Side-chain replacements in a minibinder against FliS

The target was FliS from Gammaproteobacteria, a flagellar secretion chaperone that holds flagellin before export. Its site was mostly helical, a patch of aliphatic side chains and glycines bordered by charged residues and a short stretch of loop.

Target sequence: MAVAPTNAALVMEENVNELTAHQVISLLLNGALERVSQAKACIRDGNEQDKVLLVQKILGIINGLRESLNMEAGGEIAVNLDSLYSYMTERLQTCQEKEEMLALTEVGKLIENVRQGWDGISVANAE

Starting binder, 81 residues: MSPEEEAQIIYNFMVSKLKKIEKEKASPKTKRQFIIELKHMKLLIDIPQDKTPGNKELQKKLKKLDKEVSEEIEKLKKELQ

A model of the two together, with the target as the first chain:
């Protein structure tokens, strides 16, 4: 299992004169993963107020990424990603309180899969 | 690198990107692309905000940047009408 690069590593690998659109999305995906981890910690600590805020921020990132999919004729890949983002949103919004840890774990795994696919595209397209 | 240094680096790049967008004479296609990038930037602003809660100066700068990004989005939308 690969450890996600830090935000500083992402910026420095770019040779840092300007963020690319691809790197902004990588930073957002990493930010969502960090928020998932923090929200799970809040559940363990009984910190309901911060957990609610963190879930709202995760959903904000997912919605923003979902909105940008409609800017391209992305075909089946865009439709599949849209369905995945929709599932993540519904999973977090509709889970019962006892299932919040499982829902966050599942959504976190799905976001990690998206991030790995996104980073793989960057390697292929940078040439 | 500390969370403070990372946040400052991200902030500086966002400001530089906004200034380039603000001064560019762009085609309608490029303006639509800029709006997408600015919307992503608004989401990105939360990350350094969350990592530096005790840095009141940077928090103020990030809030100002958020407002400026929103204003540029609206300016570009109006130009496309």
């Amino acid at each position: 299992m690969a450890v996600a690069p830090t935000n500083a590593a992402l910026v420095m690998e770019e040779n840092v004169n300007e963020l690319t659109a691809h790197q902004v999305i990588s930073l957002l995906l990493n930010g969502a993963l960090e928020r998932v981890s923090q929200a799970k910690a809040c559940i363990r600590d009984g910190n309901e107020q911060d957990k609610v805020l963190l879930v709202q921020k995760i959903l904000g990132i997912i919605n923003g990424l979902r909105e940008s999919l409609n800017m391209e004729a992305g075909g089946e890949i865009a439709v599949n990603l849209d369905s995945l983002y929709s599932y993540m949103t519904e999973r977090l919004q509709t889970c019962q309180e006892k299932e919040e840890m499982l829902a966050l774990t599942e959504v976190g795994k799905l976001i990690e899969n998206v991030r790995q696919g996104w980073d793989g595209i960057s390697v292929a397209n940078a040439e | 690198m500390s969370p403070e240094e990372e946040a400052q680096i991200i902030y500086n790049f966002m400001v530089s990107k906004l200034k380039k967008i603000e001064k560019e004479k762009a085609s309608p296609k490029t303006k639509r692309q800029f709006i997408i990038e600015l919307k992503h930037m608004k989401l990105l602003i939360d990350i350094p905000q969350d990592k530096t809660p005790g840095n009141k100066e940077l928090q103020k700068k990030l809030k100002k940047l958020d407002k400026e990004v929103s204003e540029e989005i609206e300016k570009l939308k109006k130009e496309l009408q």

Every structure and every change in binding described here came from prediction, and none was measured.

Step 1 was K39->H + L44->G, under which the predicted affinity moved sharply downward. Both positions sat in the binder's second helix, where K39 had formed a salt bridge with target E67 and L44 had rested against target L27 and L28. The variant could not be placed reliably on FliS. Histidine is mostly uncharged, and glycine both removes a side chain and destabilizes helices, so either could have hurt.

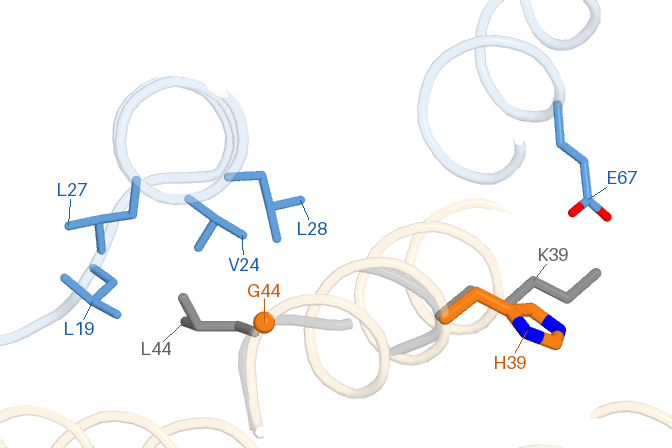
L44->G + K39->H laid onto the earlier pose near target L19, V24, L27, L28 and E67, with old side chains gray, new ones orange and target residues blue. The close-ups each come from a single predicted structure, whose polar contacts are dashed; some don't hold up in repeat predictions, and the text doesn't count them.

In step 2, with I36->T + D46->E, modelled binding suffered badly. On the second helix, binder I36 had only grazed target S68, and binder D46 had just reached target R35. Such light contacts did not explain so large a loss, and the variant gave no trustworthy complex to inspect.

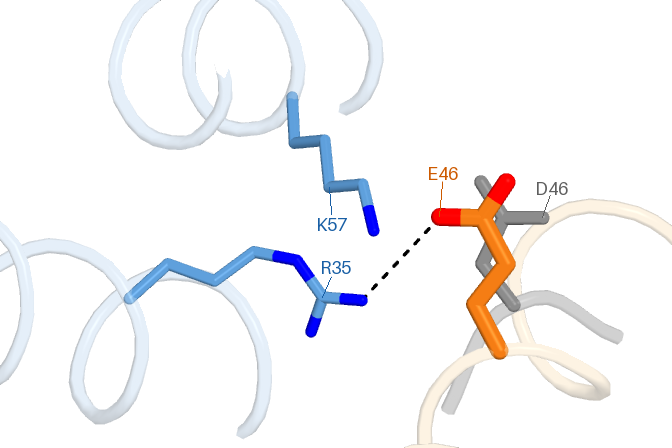
Binder D46->E beside target R35 and K57.

The F13->W + K51->A variant of step 3 was predicted to be less able to bind. F13, in the binder's first helix, had lain against target V11, V16 and L19, while K51 in the second had paired with target E34. The pair enlarged a ring and removed a charge, but with the new pose uncertain, neither replacement could be singled out.

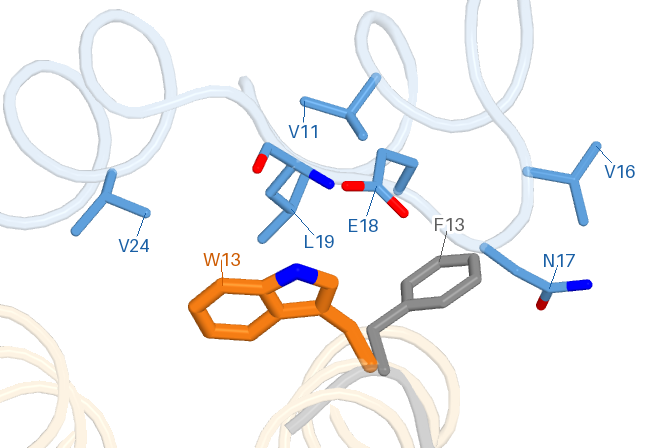
Binder F13->W among target V11, V16, N17, E18, L19 and V24.

Under E6->T + D50->Q, step 4, the computed affinity fell a long way. Binder E6, in the first helix, had hydrogen-bonded to target N7 and touched A8, and binder D50, in the second, had formed salt bridges with target R35 and K57. No dependable pose emerged. Glutamine cannot balance those positive charges as aspartate does, which may have been part of the cost.

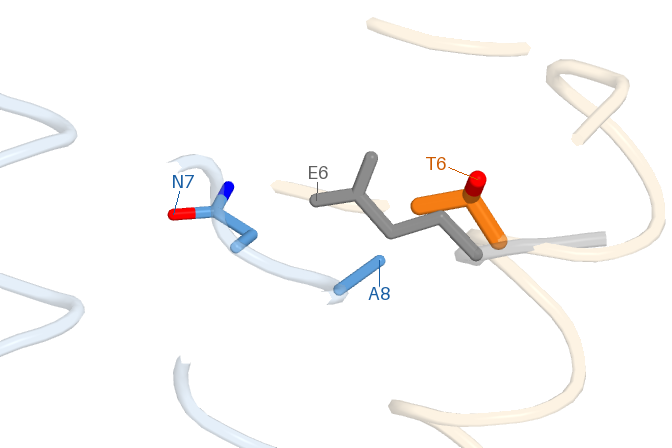
Binder E6->T laid onto the earlier pose, next to target N7 and A8.

Step 5 was E6->T + K17->N, and predicted binding suffered heavily. Binder K17, on the first helix, had merely brushed target E18, and the new contacts were unresolved. Threonine is shorter than glutamate and less comfortable in a helix, so it may have disturbed the contact with target N7, although it was never tested alone.

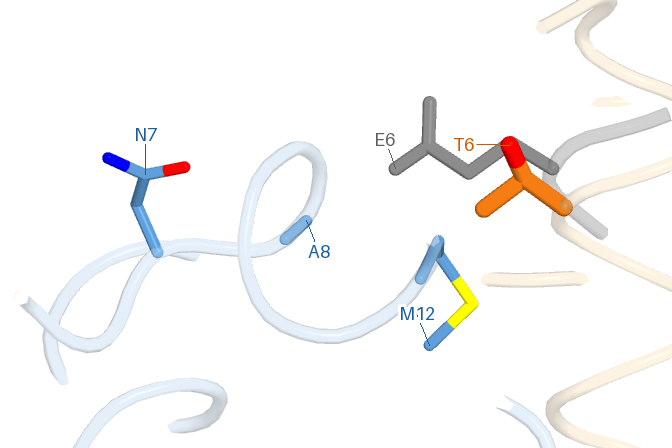
Binder E6->T with target N7, A8 and M12.

The L43->V + I47->Q variant in step 6 was expected to leave the binder far less able to bind. In the second helix, L43 had covered target L28 and G64, and I47 had covered target G31. Glycines leave shallow hollows on a helix that a partner's nonpolar side chains can fill. The variant's placement was unclear, but a shorter valine and a polar glutamine plausibly suited those hollows poorly.

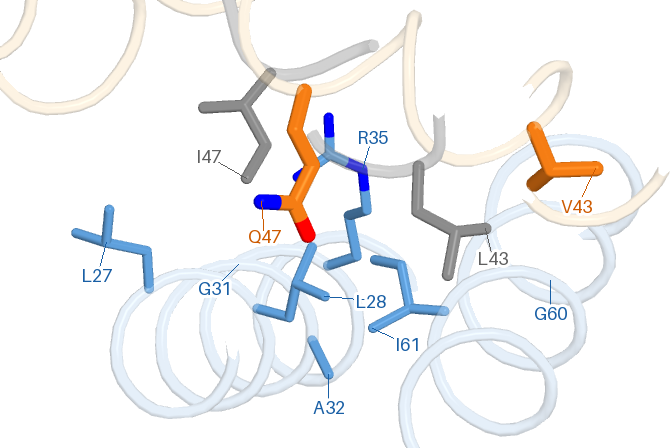
Binder I47->Q + L43->V facing target L27, L28, G31, A32, R35, G60 and I61.

Under K17->R + K20->M in step 7, the modelled affinity moved downward. Both first-helix lysines had faced target E18, K17 loosely and K20 through a salt bridge. Methionine cannot make that bridge, and arginine a turn away apparently did not compensate, though there was no firm pose to confirm it.

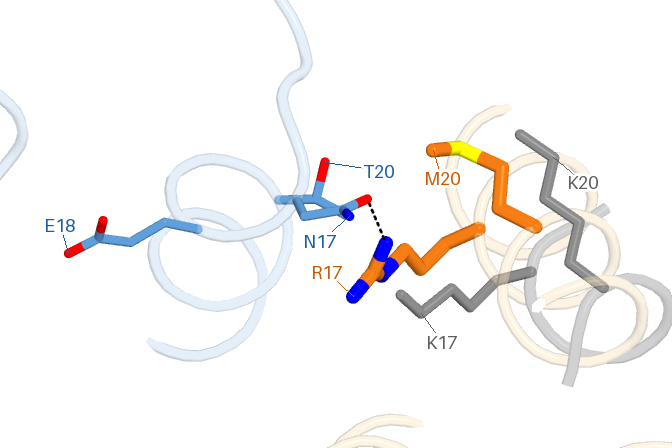
Binder K17->R + K20->M near target N17, E18 and T20.

With F13->S + H40->Y, step 8, predicted binding was essentially unaffected. Binder S13 kept only target L19 of the phenylalanine's partners. On the second helix, H40 had contacted target I25 and L28 and hydrogen-bonded to S68; tyrosine preserved all that and added packing against V24 and S68. Elsewhere, binder I10 met target N7, binder M14 met target L19, and binder S16 hydrogen-bonded to the backbone of target N17. Gains may have offset losses, and the pair was not kept.

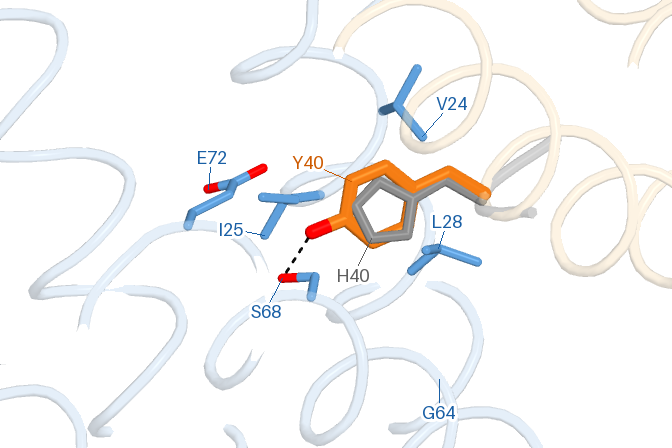
Binder H40->Y among target V24, I25, L28, G64, S68 and E72.

Step 9, F13->Y + I47->M, was predicted to leave the binder less able to bind. Tyrosine added a hydroxyl to a ring that had faced nonpolar target V11, V16 and L19, and flexible methionine replaced the branched side chain over target G31. Either might have loosened the fit, but the modelled complex was too uncertain to say.

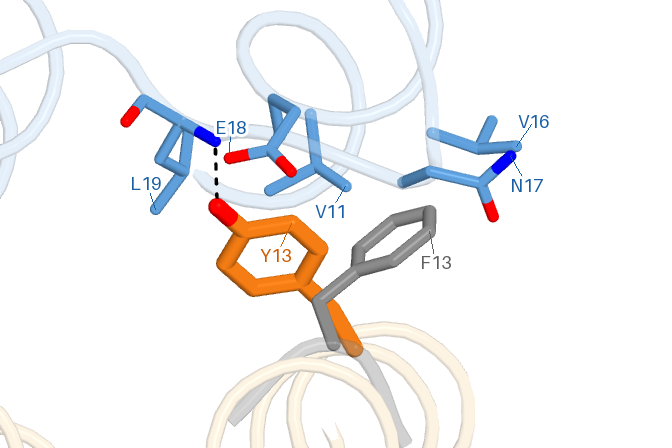
Binder F13->Y with target V11, V16, N17, E18 and L19.

Under E6->K + K51->A, step 10, the expected affinity dropped. The replacements reversed the charge of the binder residue beside target N7 and A8 and removed the partner of target E34. Lysine's side chain cannot accept a hydrogen bond as glutamate's can, which was one possible cause, though the new contacts could not be established.

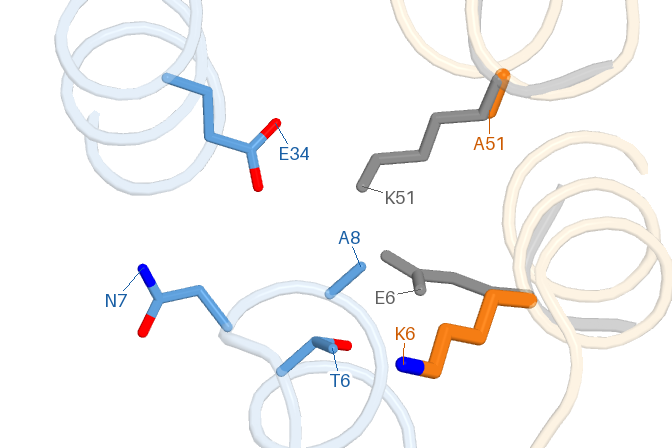
Binder E6->K + K51->A with target T6, N7, A8 and E34.

As for K20->H + K39->M in step 11, computed binding stayed about the same. Binder H20 hardly reached target E18, and binder M39 traded the salt bridge with target E67 for packing along E67, S68 and M71. Binder S16 gained a hydrogen bond to the backbone of target N17, while binder I36 and E37 met target E72 and A21, respectively. These additions seemed to make up for the lost charge pairs, but the starting sequence remained the best design so far.

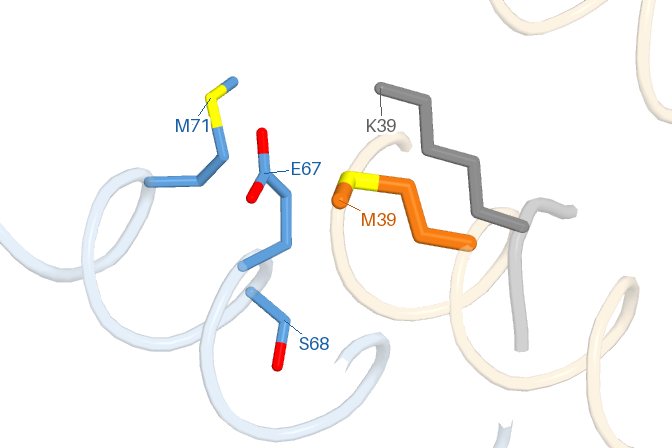
Binder K39->M beside target E67, S68 and M71.

The E6->Q + H40->V variant of step 12 was modelled as much less able to bind. It had no reliable pose. Valine at binder position 40 could not reproduce histidine's side-chain hydrogen bond to target S68 and had less reach toward I25 and L28. The loss of charge at binder position 6, beside target N7, may also have contributed.

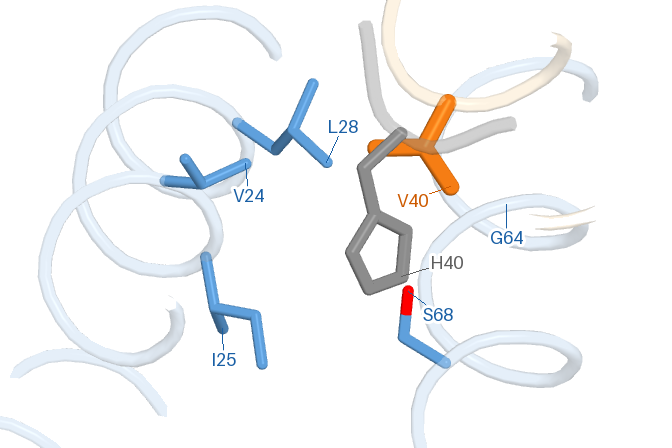
Binder H40->V facing target V24, I25, L28, G64 and S68.

Under K20->H + I36->W in step 13, the predicted affinity fell steeply. Histidine at binder position 20, opposite target E18, had been tolerated in step 11, albeit with a different partner. That cast suspicion on tryptophan, perhaps too bulky where isoleucine had skimmed target S68, but no well-defined complex showed a clash.

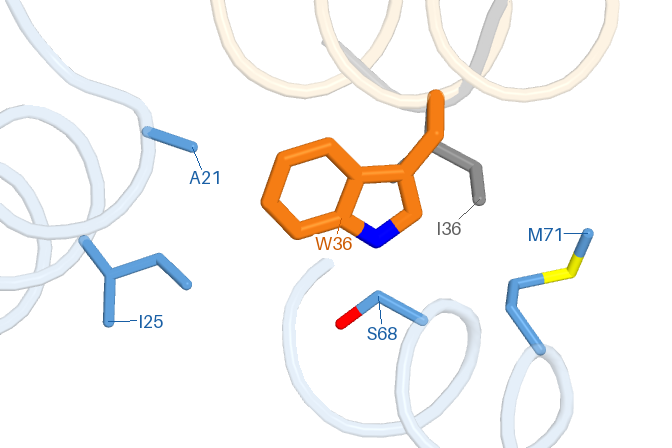
Binder I36->W laid onto the earlier pose, near target A21, I25, S68 and M71.

With I36->V + H40->L, step 14, modelled binding suffered. Valine trimmed a binder side chain near target S68, and leucine offered nonpolar bulk without histidine's hydrogen bond to that serine. The new arrangement was uncertain, but together with steps 8 and 12 this suggested that position 40 preferred a ring bearing a polar group.

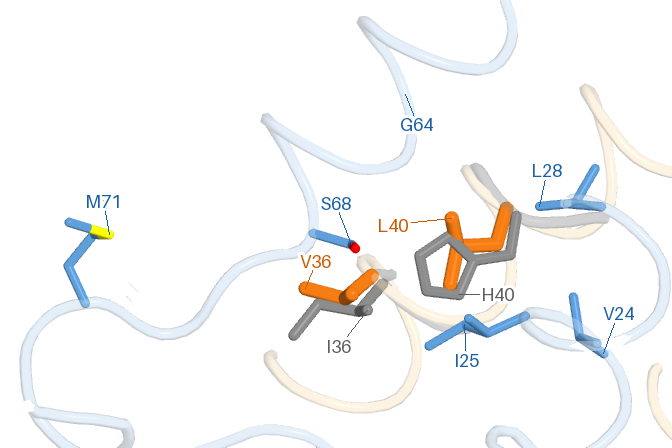
Binder H40->L + I36->V with target V24, I25, L28, G64, S68 and M71.

The K20->R + K51->A variant in step 15 was predicted to be far better able to bind. Binder R20 kept the salt bridge with target E18 and also lay against that residue, as binder F13, S16 and K17 now did. Binder A51 lost the bridge to target E34 and made no lasting contact. Arginine's broad, flat charged group probably helped seat the first helix on the target loop. K51->A had also appeared in two losing pairs, which pointed toward the arginine without isolating it. Both replacements were carried forward in the best design so far.

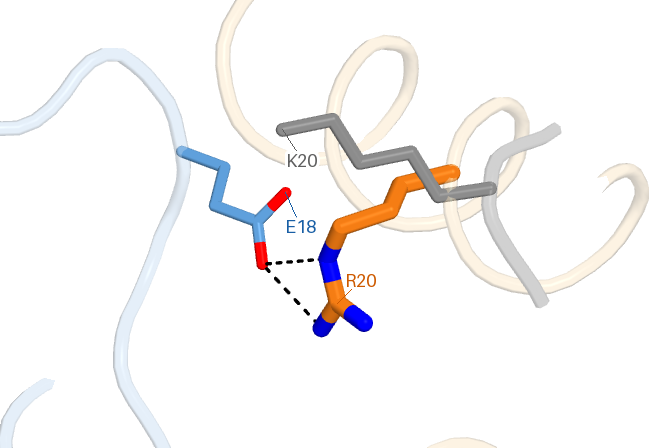
Binder K20->R beside target E18.

Under F13->W + P48->V, added to that design in step 16, the computed affinity moved strongly upward. Binder F13 had touched target V11, E18 and L19, whereas W13 spread across N17, E18, L19 and V24. Binder I10 gained target L27, binder H40 gained target V24, and binder K39 regained its bridge to target E67. Meanwhile binder M1 and E6 let go of target A8, and binder I9 of target V11.

Neither proline nor valine at binder position 48 held a steady contact, but removing a proline may have let the second helix settle differently. Tryptophan had been part of a losing pair in step 3, so any benefit from its larger ring seemed to depend on context, perhaps R20 or V48. This variant became the best design so far.

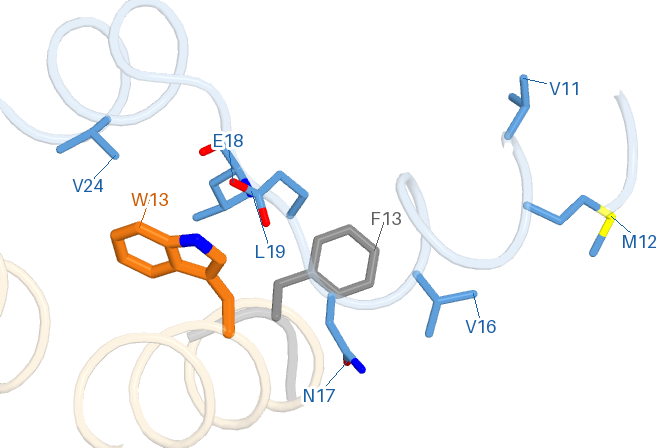
Binder F13->W among target V11, M12, V16, N17, E18, L19 and V24.

Step 17 was I36->N + K39->R, and predicted binding suffered relative to the step 16 design. There, binder I36 had rested on target E67 and S68; asparagine met target M71 instead, as did binder Q33. Binder R39 made only glancing contact with target E67, where lysine had formed a salt bridge. Keeping the charge had not kept the interaction, and the looser hold around E67 probably accounted for the decline.

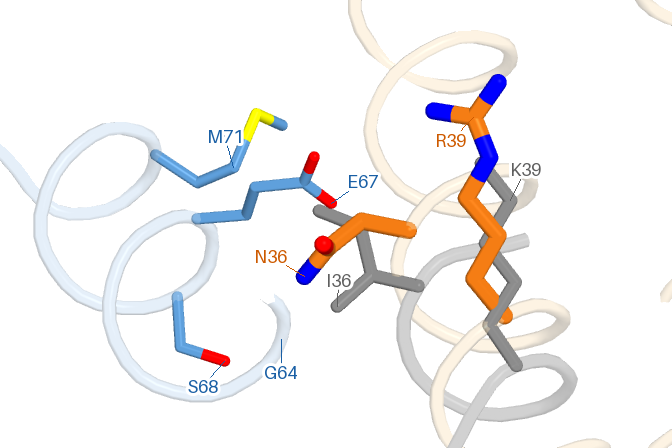
Binder I36->N + K39->R near target G64, E67, S68 and M71.

The best design overall came from step 16 and carried F13->W + K20->R + P48->V + K51->A. It had a confidently modelled interface and was predicted to bind far better than the start.

Final sequence: MSPEEEAQIIYNWMVSKLKRIEKEKASPKTKRQFIIELKHMKLLIDIVQDATPGNKELQKKLKKLDKEVSEEIEKLKKELQ

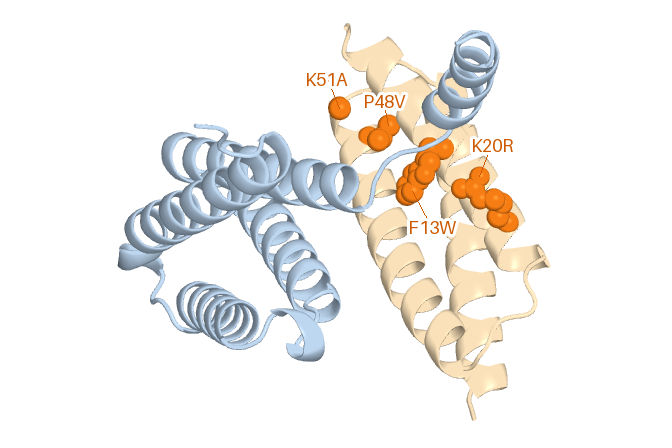
The whole final complex, with FliS pale blue, the binder pale orange and side chains that differ from the start as orange spheres.

The predictions favored a binder whose second helix laid aliphatic side chains, here L43, L44 and I47, over target L27, L28, G31 and I61. Beside them, binder position 40 did best with a hydrogen-bonding ring; in the final model its histidine touched target V24 and L28 and bonded to the backbone of G64. Matching charges lined the edges, with binder D46 and D50 against target R35 and K57, and binder K39 against target E67, where binder I36 also packed. On the first helix, the favored combination was arginine at 20 for target E18 and tryptophan at 13 across the loop, with I10 on target L27, in a design without proline at 48.

The predictions went against pairs that put smaller or polar residues in the nonpolar center, placed an aliphatic residue at binder position 40, neutralized D50, or replaced I36 or the starting design's E6. The bridge to target E34 appeared dispensable. Since every step changed two residues, these preferences were best supported as combinations.